The target is RidA from Burkholderiales, an enamine deaminase of the YjgF/YER057c/UK114 family that clears reactive enamine intermediates.

Target sequence: MRDAIIPIGMEHFHTHYHFAPAVRAGGLLFLSGQLGIGSDLTLADGIAAQIDLALHNLGQVLEAAGRSYADVVEINSFHVGPLGEHMPLFVEALARFFTAPYPAWTSVEVAGLALPGAQVEIKATALA

The binder is a nanobody (VHH) of 113 residues, numbered sequentially along the chain rather than by an antibody scheme.

Starting design: EVQLVESGGGVVQPGGSLRLSCVASRIDFSKRSMAWYRQTPGNQRDWLATISRKSLTNYADSVKGRFTVSRDNAKNTVYLQMNSLRPEDTALYYCRDLNSDYWGQGTLVTVSS

Folding the sequences together gives this model.
């Protein structure tokens, strides 16, 4: 059985862009990557603010699925610019949003993200 | 708005040292992550070092072991200690507030014999 999780205010991703904010299947929750955007789709200013807002947005999708950060088992982070530039900030952000045992994590440097000006995207997988 | 002022640039011989300062105003500096960059004419700004609000640091390979970033929250200042300077370190050096998209004006470092 497969269910789409569509938080209030995120319906347009499903109807217009043909993806779900999360999909529940096989005992897992697969979250789409999140950017550091507000509800008005405006990017937060600066790398640190985008990281925090992206993690906050993951939390909103988790909450809509009846889950929390504690249910996340894996994250993948995608960073524009040198990875070392982001890393001290990102490590500290993980400690603010997650608790031990921490999720598995892969971090990569990319040439760009789907929204111009986006510095970070964070994709997660959680327990269903 | 954030205001960032770099200082401490100058002319130094190869092998020498300089300490750059970046004083921040109009922000709660203790909650900001800061970084240093440099730029030569015709090139992109190169990231050199990051210091988080909790003083976790990271460095570009080109400066690791020679440059040290530090902060003094009481003085709203981030520093870049540059040791063992080489001619290729000649550049305009910038600090940046990573919690916003603000940059300083830059301070020039020239390494020549």
């Amino acid at each position: 059985m497969r269910d789409a999780i569509i938080p209030i205010g995120m319906e347009h991703f499903h109807t217009h862009y043909h993806f779900a904010p999360a999909v529940r299947a096989g005992g897992l929750l697969f979250l789409s990557g999140q950017l550091g955007i507000g509800s008005d789709l405006t990017l937060a200013d600066g790398i640190a603010a985008q990281i925090d807002l992206a993690l906050h947005n993951l939390g909103q999708v988790l909450e809509a699925a009846g889950r929390s950060y504690a249910d996340v088992v894996e994250i993948n982070s995608f960073h524009v610019g040198p990875l070392g530039e982001h890393m001290p900030l990102f490590v500290e952000a993980l400690a603010r949003f997650f608790t031990a045992p921490y999720p598995a994590w892969t971090s990569v440097e990319v040439a760009g993200l789907a929204l111009p000006g986006a510095q970070v995207e964070i994709k997660a997988t959680a327990l269903a | 708005e954030v205001q960032l002022v770099e200082s401490g640039g100058g002319v130094v011989q190869p092998g020498g040292s300089l300490r750059l300062s970046c004083v921040a105003s109009r922000i709660d500096f203790s909650k900001r992550s800061m970084a240093w960059y440099r730029q030569t004419p015709g090139n992109q700004r190169d990231w050199l070092a990051t210091i988080s609000r909790k003083s976790l640091t990271n460095y570009a390979d080109s400066v690791k072991g020679r440059f040290t970033v530090s902060r003094d929250n009481a003085k709203n200042t981030v520093y870049l200690q540059m040791n063992s300077l080489r001619p290729e370190d000649t550049a305009l050096y910038y600090c940046r507030d990573l919690n916003s998209d603000y940059w300083g004006q830059g301070t020039l470092v020239t390494v020549s014999s």

The site on the target has two parts: a loop and helix running from Asp45 to Asp52, and a stretch, mostly helical, from Pro82 to Arg96. All structures and binding outcomes here are computed predictions, with no affinity measurements behind them. Each step edits the best design so far, the incumbent, and is compared with it.

## Step 1: position 54

What does Lys54Val do to a CDR2 lysine that rests against the target's Glu92?

Predicted binding is reduced, and the starting design stays. Valine still touches Glu92, but the binder's Ser52 loses its hydrogen bond to that residue. A long, positive side chain probably suits this acidic neighbor better than a short, nonpolar one.

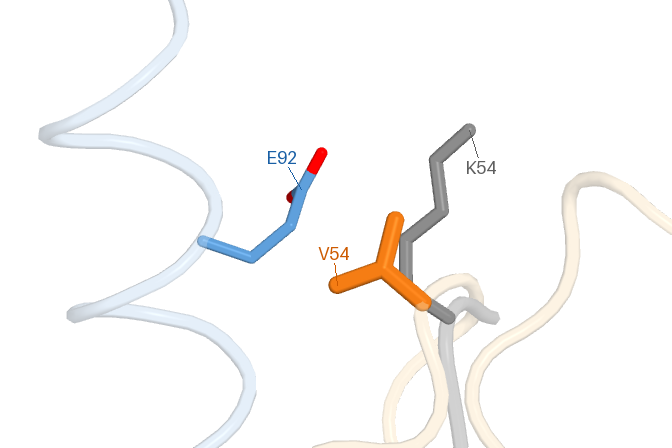
Lys54Val beside the target's Glu92, with the old side chain in gray, the new one in orange and target residues in blue. These views use one predicted model apiece and draw its polar contacts as dashes; the discussion ignores those that don't recur across predictions.

## Step 2: position 100

The binder's Ser100, in CDR3, only grazes the target's Asp45 and Gly46. How does Ser100Asp fare?

Predicted affinity increases, and the edit is carried forward. Aspartate makes equally little contact, but the binder's Asn99 gains a backbone hydrogen bond with the target's Gly46. The benefit may be indirect, through the way CDR3 settles.

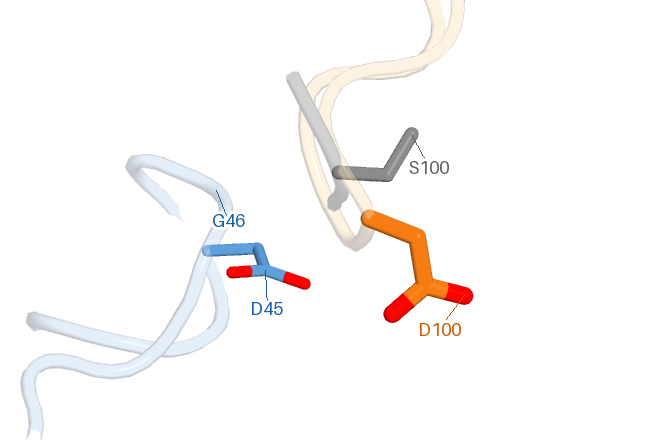
Ser100Asp with the target's Asp45 and Gly46.

## Step 3: positions 52 and 99

What happens with Ser52Leu and Asn99Tyr together? Ser52 lies against the target's Pro88 and hydrogen-bonds to Glu92, while Asn99 bonds to Gly46 through its backbone and touches Ala48.

The pair is predicted to be strongly deleterious and is dropped. No reliable binding arrangement emerges, and this step alone cannot say which edit is responsible.

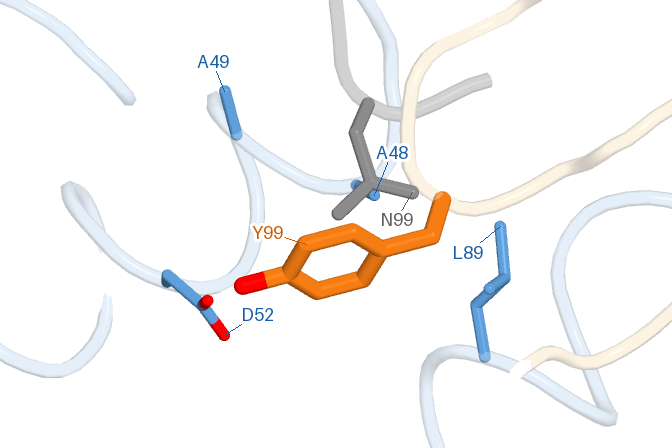
Asn99Tyr with the target's Ala48, Ala49, Asp52 and Leu89.

## Step 4: position 58

In CDR2, Asn58 hydrogen-bonds to the backbone of the target's Gly84 and sits against Gly84 and Pro88. What follows from Asn58Leu?

Predicted affinity decreases sharply, so the incumbent stands. Leucine touches the same residues without the hydrogen bond. The binder's Thr50 switches its bond from the backbone of the target's Glu85 to that of Gly84, and Asn99 loses its bond to Gly46. A bulky nonpolar group here may nudge the whole binder out of place.

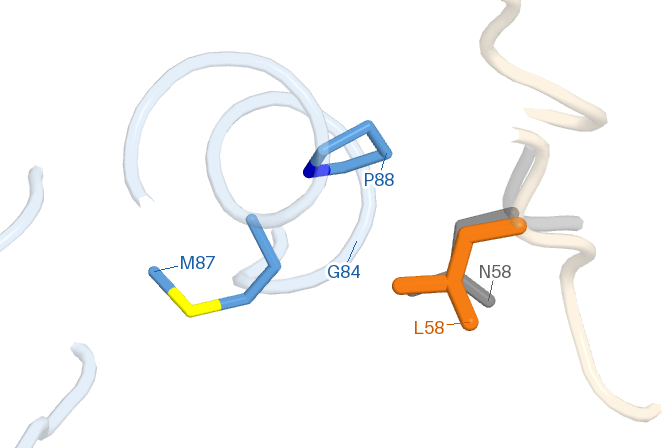
Asn58Leu with the target's Gly84, Met87 and Pro88.

## Step 5: position 58

How does Asn58Phe, an aromatic ring in place of that same Gly84-bonded asparagine, compare?

It is predicted to impair binding, though less than leucine, and is set aside. The ring reaches the target's Met87 as well as Gly84 and Pro88, but the bond to Gly84 and the binder's Asn99 bond to Gly46 are both lost. The added contact may partly offset a poor fit.

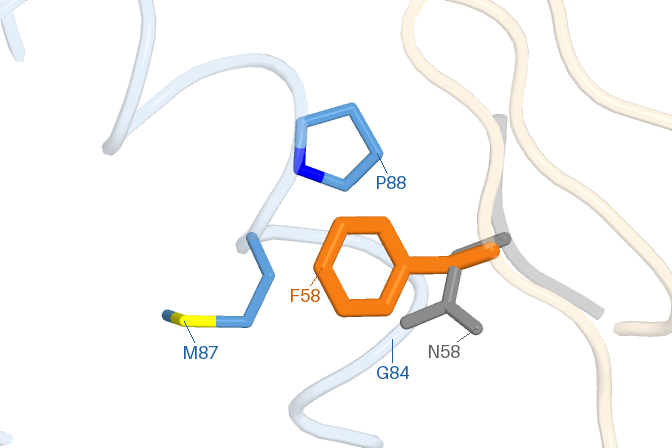
Asn58Phe with the target's Gly84, Met87 and Pro88.

## Step 6: position 98

Leu98, in CDR3, forms backbone hydrogen bonds with the target's Ile47 and Ala48 and leans on Leu89. What is the effect of Leu98Ala?

Predicted binding is greatly reduced, and leucine stays. The complex cannot be modelled with confidence. Alanine could make the same backbone bonds, so the likely loss is the nonpolar side chain against Leu89.

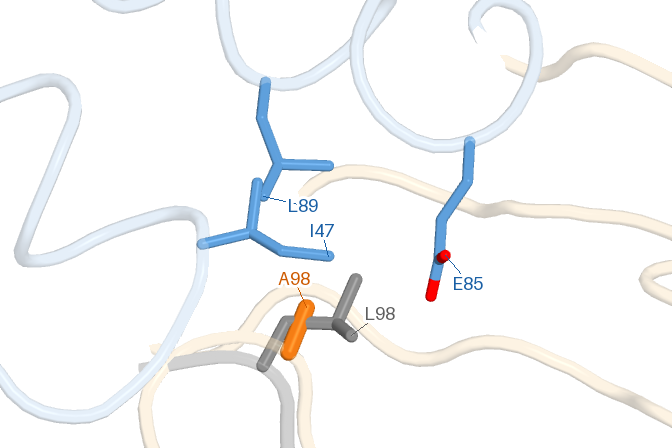
Leu98Ala with the target's Ile47, Glu85 and Leu89.

## Step 7: positions 52 and 98

What if Ser52Val is combined with Leu98Phe? The serine meets the target's Pro88 and Glu92, and the leucine meets Ile47, Ala48 and Leu89.

The combination is expected to reduce affinity severely and is discarded. The binder finds no convincing placement. Valine cannot make serine's hydrogen bond, and phenylalanine may be too large, but their effects cannot be separated.

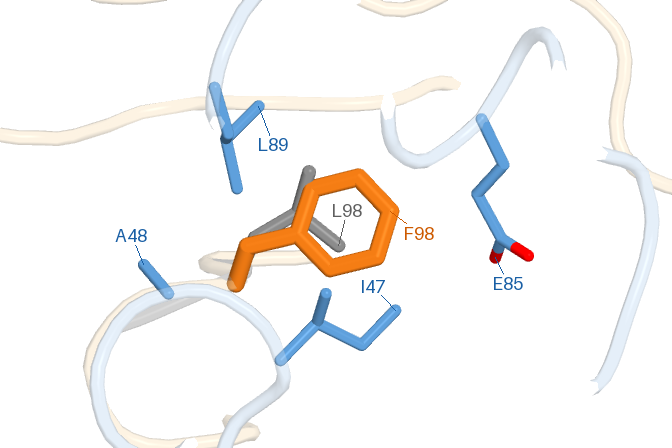
Leu98Phe, laid onto the incumbent's pose, with the target's Ile47, Ala48, Glu85 and Leu89.

## Step 8: position 56

Leu56, in CDR2, covers the target's Pro88 and Val91. What does Leu56Phe change?

Predicted affinity decreases, and the incumbent remains. Phenylalanine keeps those contacts and adds Glu92, so the contacts do not explain the decline. Leucine's shape may simply fit this nonpolar patch better.

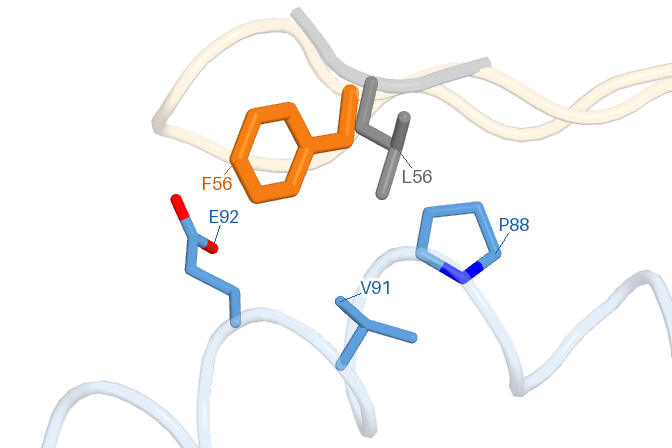
Leu56Phe with the target's Pro88, Val91 and Glu92.

## Step 9: positions 53 and 101

The binder's Arg53 lies near a like charge, the target's Arg96, and its Asp101 touches the target's Asp45. How do Arg53Asp and Asp101Leu fare together?

They are predicted to impair binding heavily, and neither is kept. No trustworthy pose results. Removing an apparent repulsion looks attractive on paper, but the cause of the decline cannot be assigned to either edit.

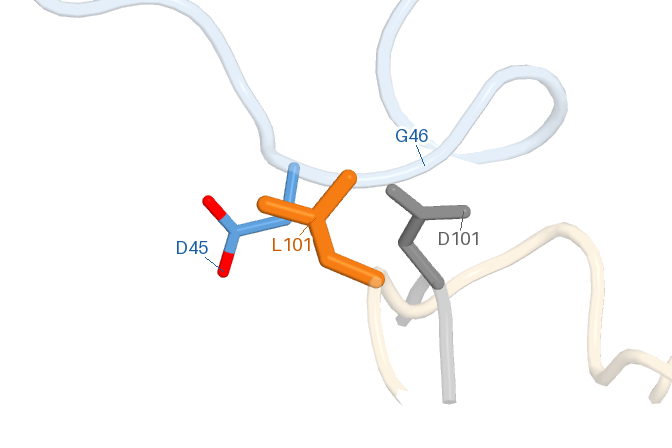
Asp101Leu, laid onto the incumbent's pose, with the target's Asp45 and Gly46.

## Step 10: position 98

What comes of Leu98Gln, which puts a polar side chain where leucine meets the target's Leu89, beside the backbone bonds to Ile47 and Ala48?

The edit is predicted to be deleterious and is not retained. Glutamine preserves those contacts and adds a hydrogen bond to the backbone of the target's Glu85, while the binder's Asn58 loses its bond to Gly84. It fares better than alanine, which suggests that both size and nonpolar character matter here.

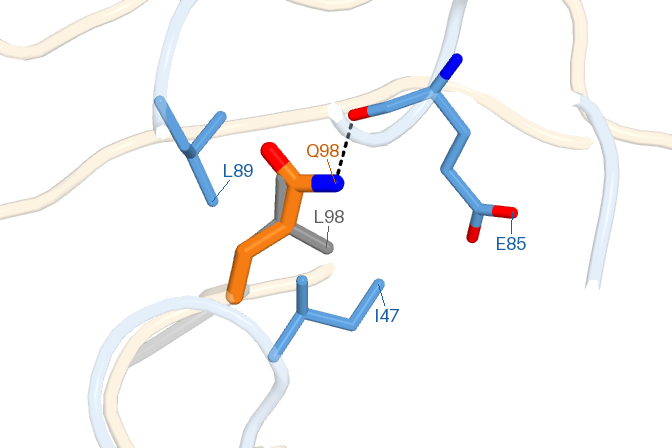
Leu98Gln with the target's Ile47, Glu85 and Leu89.

## Step 11: position 52

Ser52 touches the target's Pro88 and hydrogen-bonds to Glu92. What does Ser52Arg do by itself?

Predicted affinity falls steeply, and serine stays. The modelled complex is too uncertain to show contacts. Although arginine complements glutamate in charge, there is probably too little room for it.

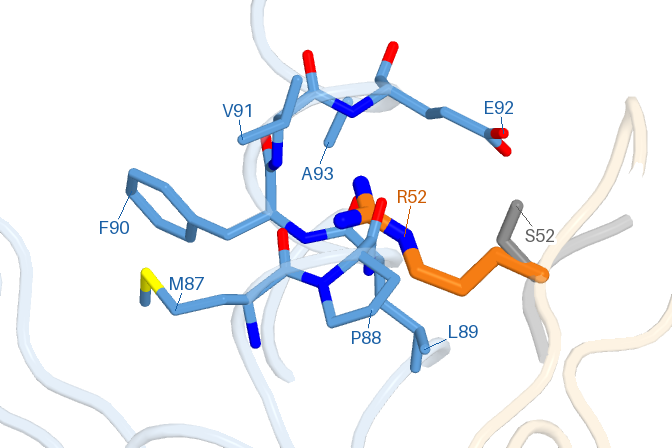
Ser52Arg, laid onto the incumbent's pose, with the target's Met87 through Ala93.

## Step 12: position 99

What about Asn99Tyr alone, replacing the asparagine that touches the target's Ala48 and bonds through its backbone to Gly46?

Predicted binding is improved, giving a new incumbent. Tyrosine keeps the backbone bond and extends over both Ala48 and Ala49, whose small nonpolar side chains plausibly suit a flat ring. The binder's Ser52 also packs against Glu92 now. This result points to Ser52Leu as the problem in step 3.

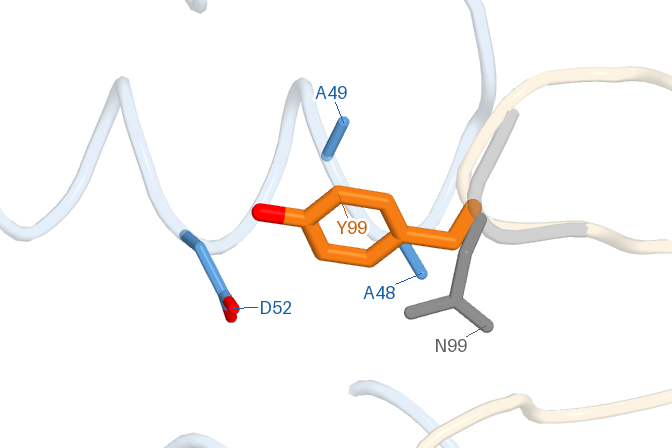
Asn99Tyr with the target's Ala48, Ala49 and Asp52.

## Step 13: positions 53 and 101

Arg53 is still near the target's Arg96, and Asp101 now lies against Asp45 and Gly46. How do Arg53Gln and Asp101Glu compare?

The pair is expected to reduce affinity and is left behind. Gln53 only brushes the target's Glu92 and Arg96, Glu101 keeps aspartate's contacts, and the binder's Leu56 reaches Glu92. These changes offer no clear explanation, and neither edit can be singled out.

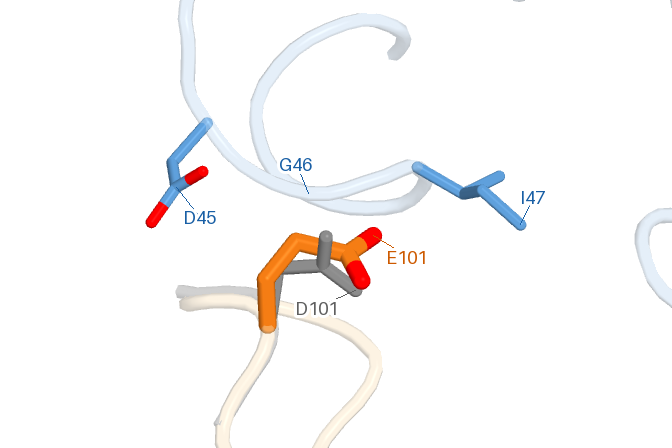
Asp101Glu with the target's Asp45, Gly46 and Ile47.

## Step 14: position 54

In the incumbent, Lys54 rests on the target's Glu92 and hydrogen-bonds to it through its own backbone. What does Lys54Arg bring?

Predicted binding is essentially unchanged, so lysine stays. Arginine makes the same contacts. Together with the valine result, this suggests that either long, positive side chain serves.

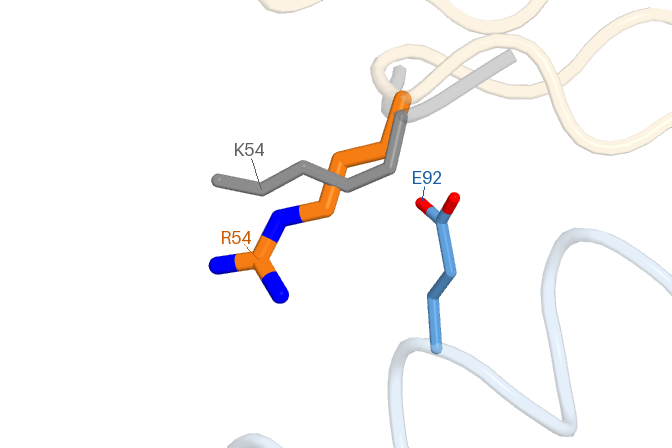
Lys54Arg beside the target's Glu92.

## Step 15: positions 33 and 58

Ser33, in CDR1, touches the target's Leu89, and Asn58 meets Gly84 and Pro88. What happens with Ser33Gly and Asn58Gly?

The pair is expected to enhance affinity, and both edits are kept. The glycines scarcely contact the target, but the binder's Thr50 now packs against Glu85, and Leu56 against Glu92. Removing side chains may let the surfaces settle closer, though neither edit can claim the credit alone. Asn58's hydrogen bond appears dispensable in this setting.

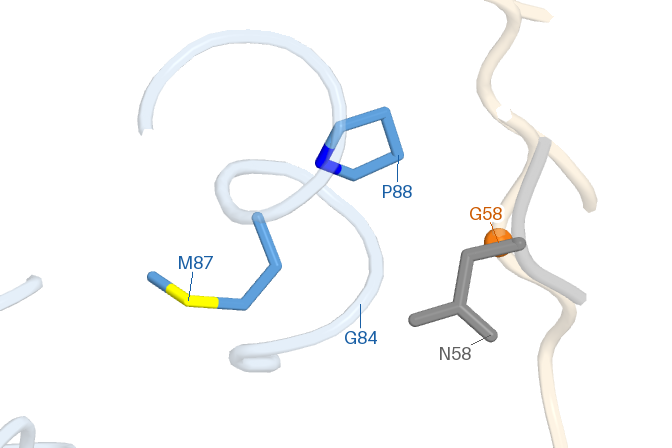
Asn58Gly with the target's Gly84, Met87 and Pro88.

## The resulting design

The best design overall comes from step 15 and carries Ser33Gly, Asn58Gly, Asn99Tyr and Ser100Asp. Its predicted binding is greatly improved over the start, and its interface is modelled with confidence.

Final design: EVQLVESGGGVVQPGGSLRLSCVASRIDFSKRGMAWYRQTPGNQRDWLATISRKSLTGYADSVKGRFTVSRDNAKNTVYLQMNSLRPEDTALYYCRDLYDDYWGQGTLVTVSS

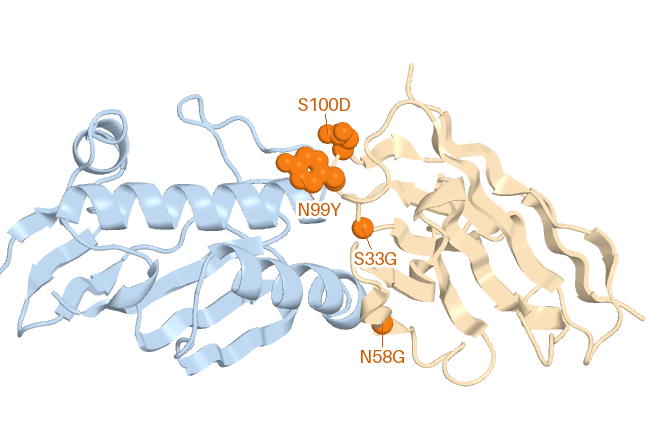
The final complex, with the target in pale blue, the binder in pale orange and side chains that differ from the start as orange spheres.

## What this target wants

The predictions favor a binder that grips both parts of the site. In CDR3, backbone at positions 98 and 99 bonds to the target's Gly46, Ile47 and Ala48. Leucine is preferred at 98, against the target's Leu89, and tyrosine at 99, over Ala48 and Ala49. Aspartate is favored over serine at 100, despite ending up near the target's Asp45.

Along the other stretch, the predictions favor a small hydrogen-bonding serine at 52 and lysine or arginine at 54, both facing the target's Glu92, and leucine at 56 over Pro88 and Val91. Glycines at 33 and 58 are favored as a pair. The binder's Tyr37, Trp47, Thr50 and Arg96 surround the target's Glu85, with the arginine forming a salt bridge, but none of them is tested by an edit.

The predictions argue against larger side chains at 52, valine at 54, phenylalanine at 56, bulky nonpolar groups at 58, and a small or polar residue at 98. Both paired changes to Arg53 and Asp101 also lower predicted affinity, so a nearby like charge is not by itself a reason to edit.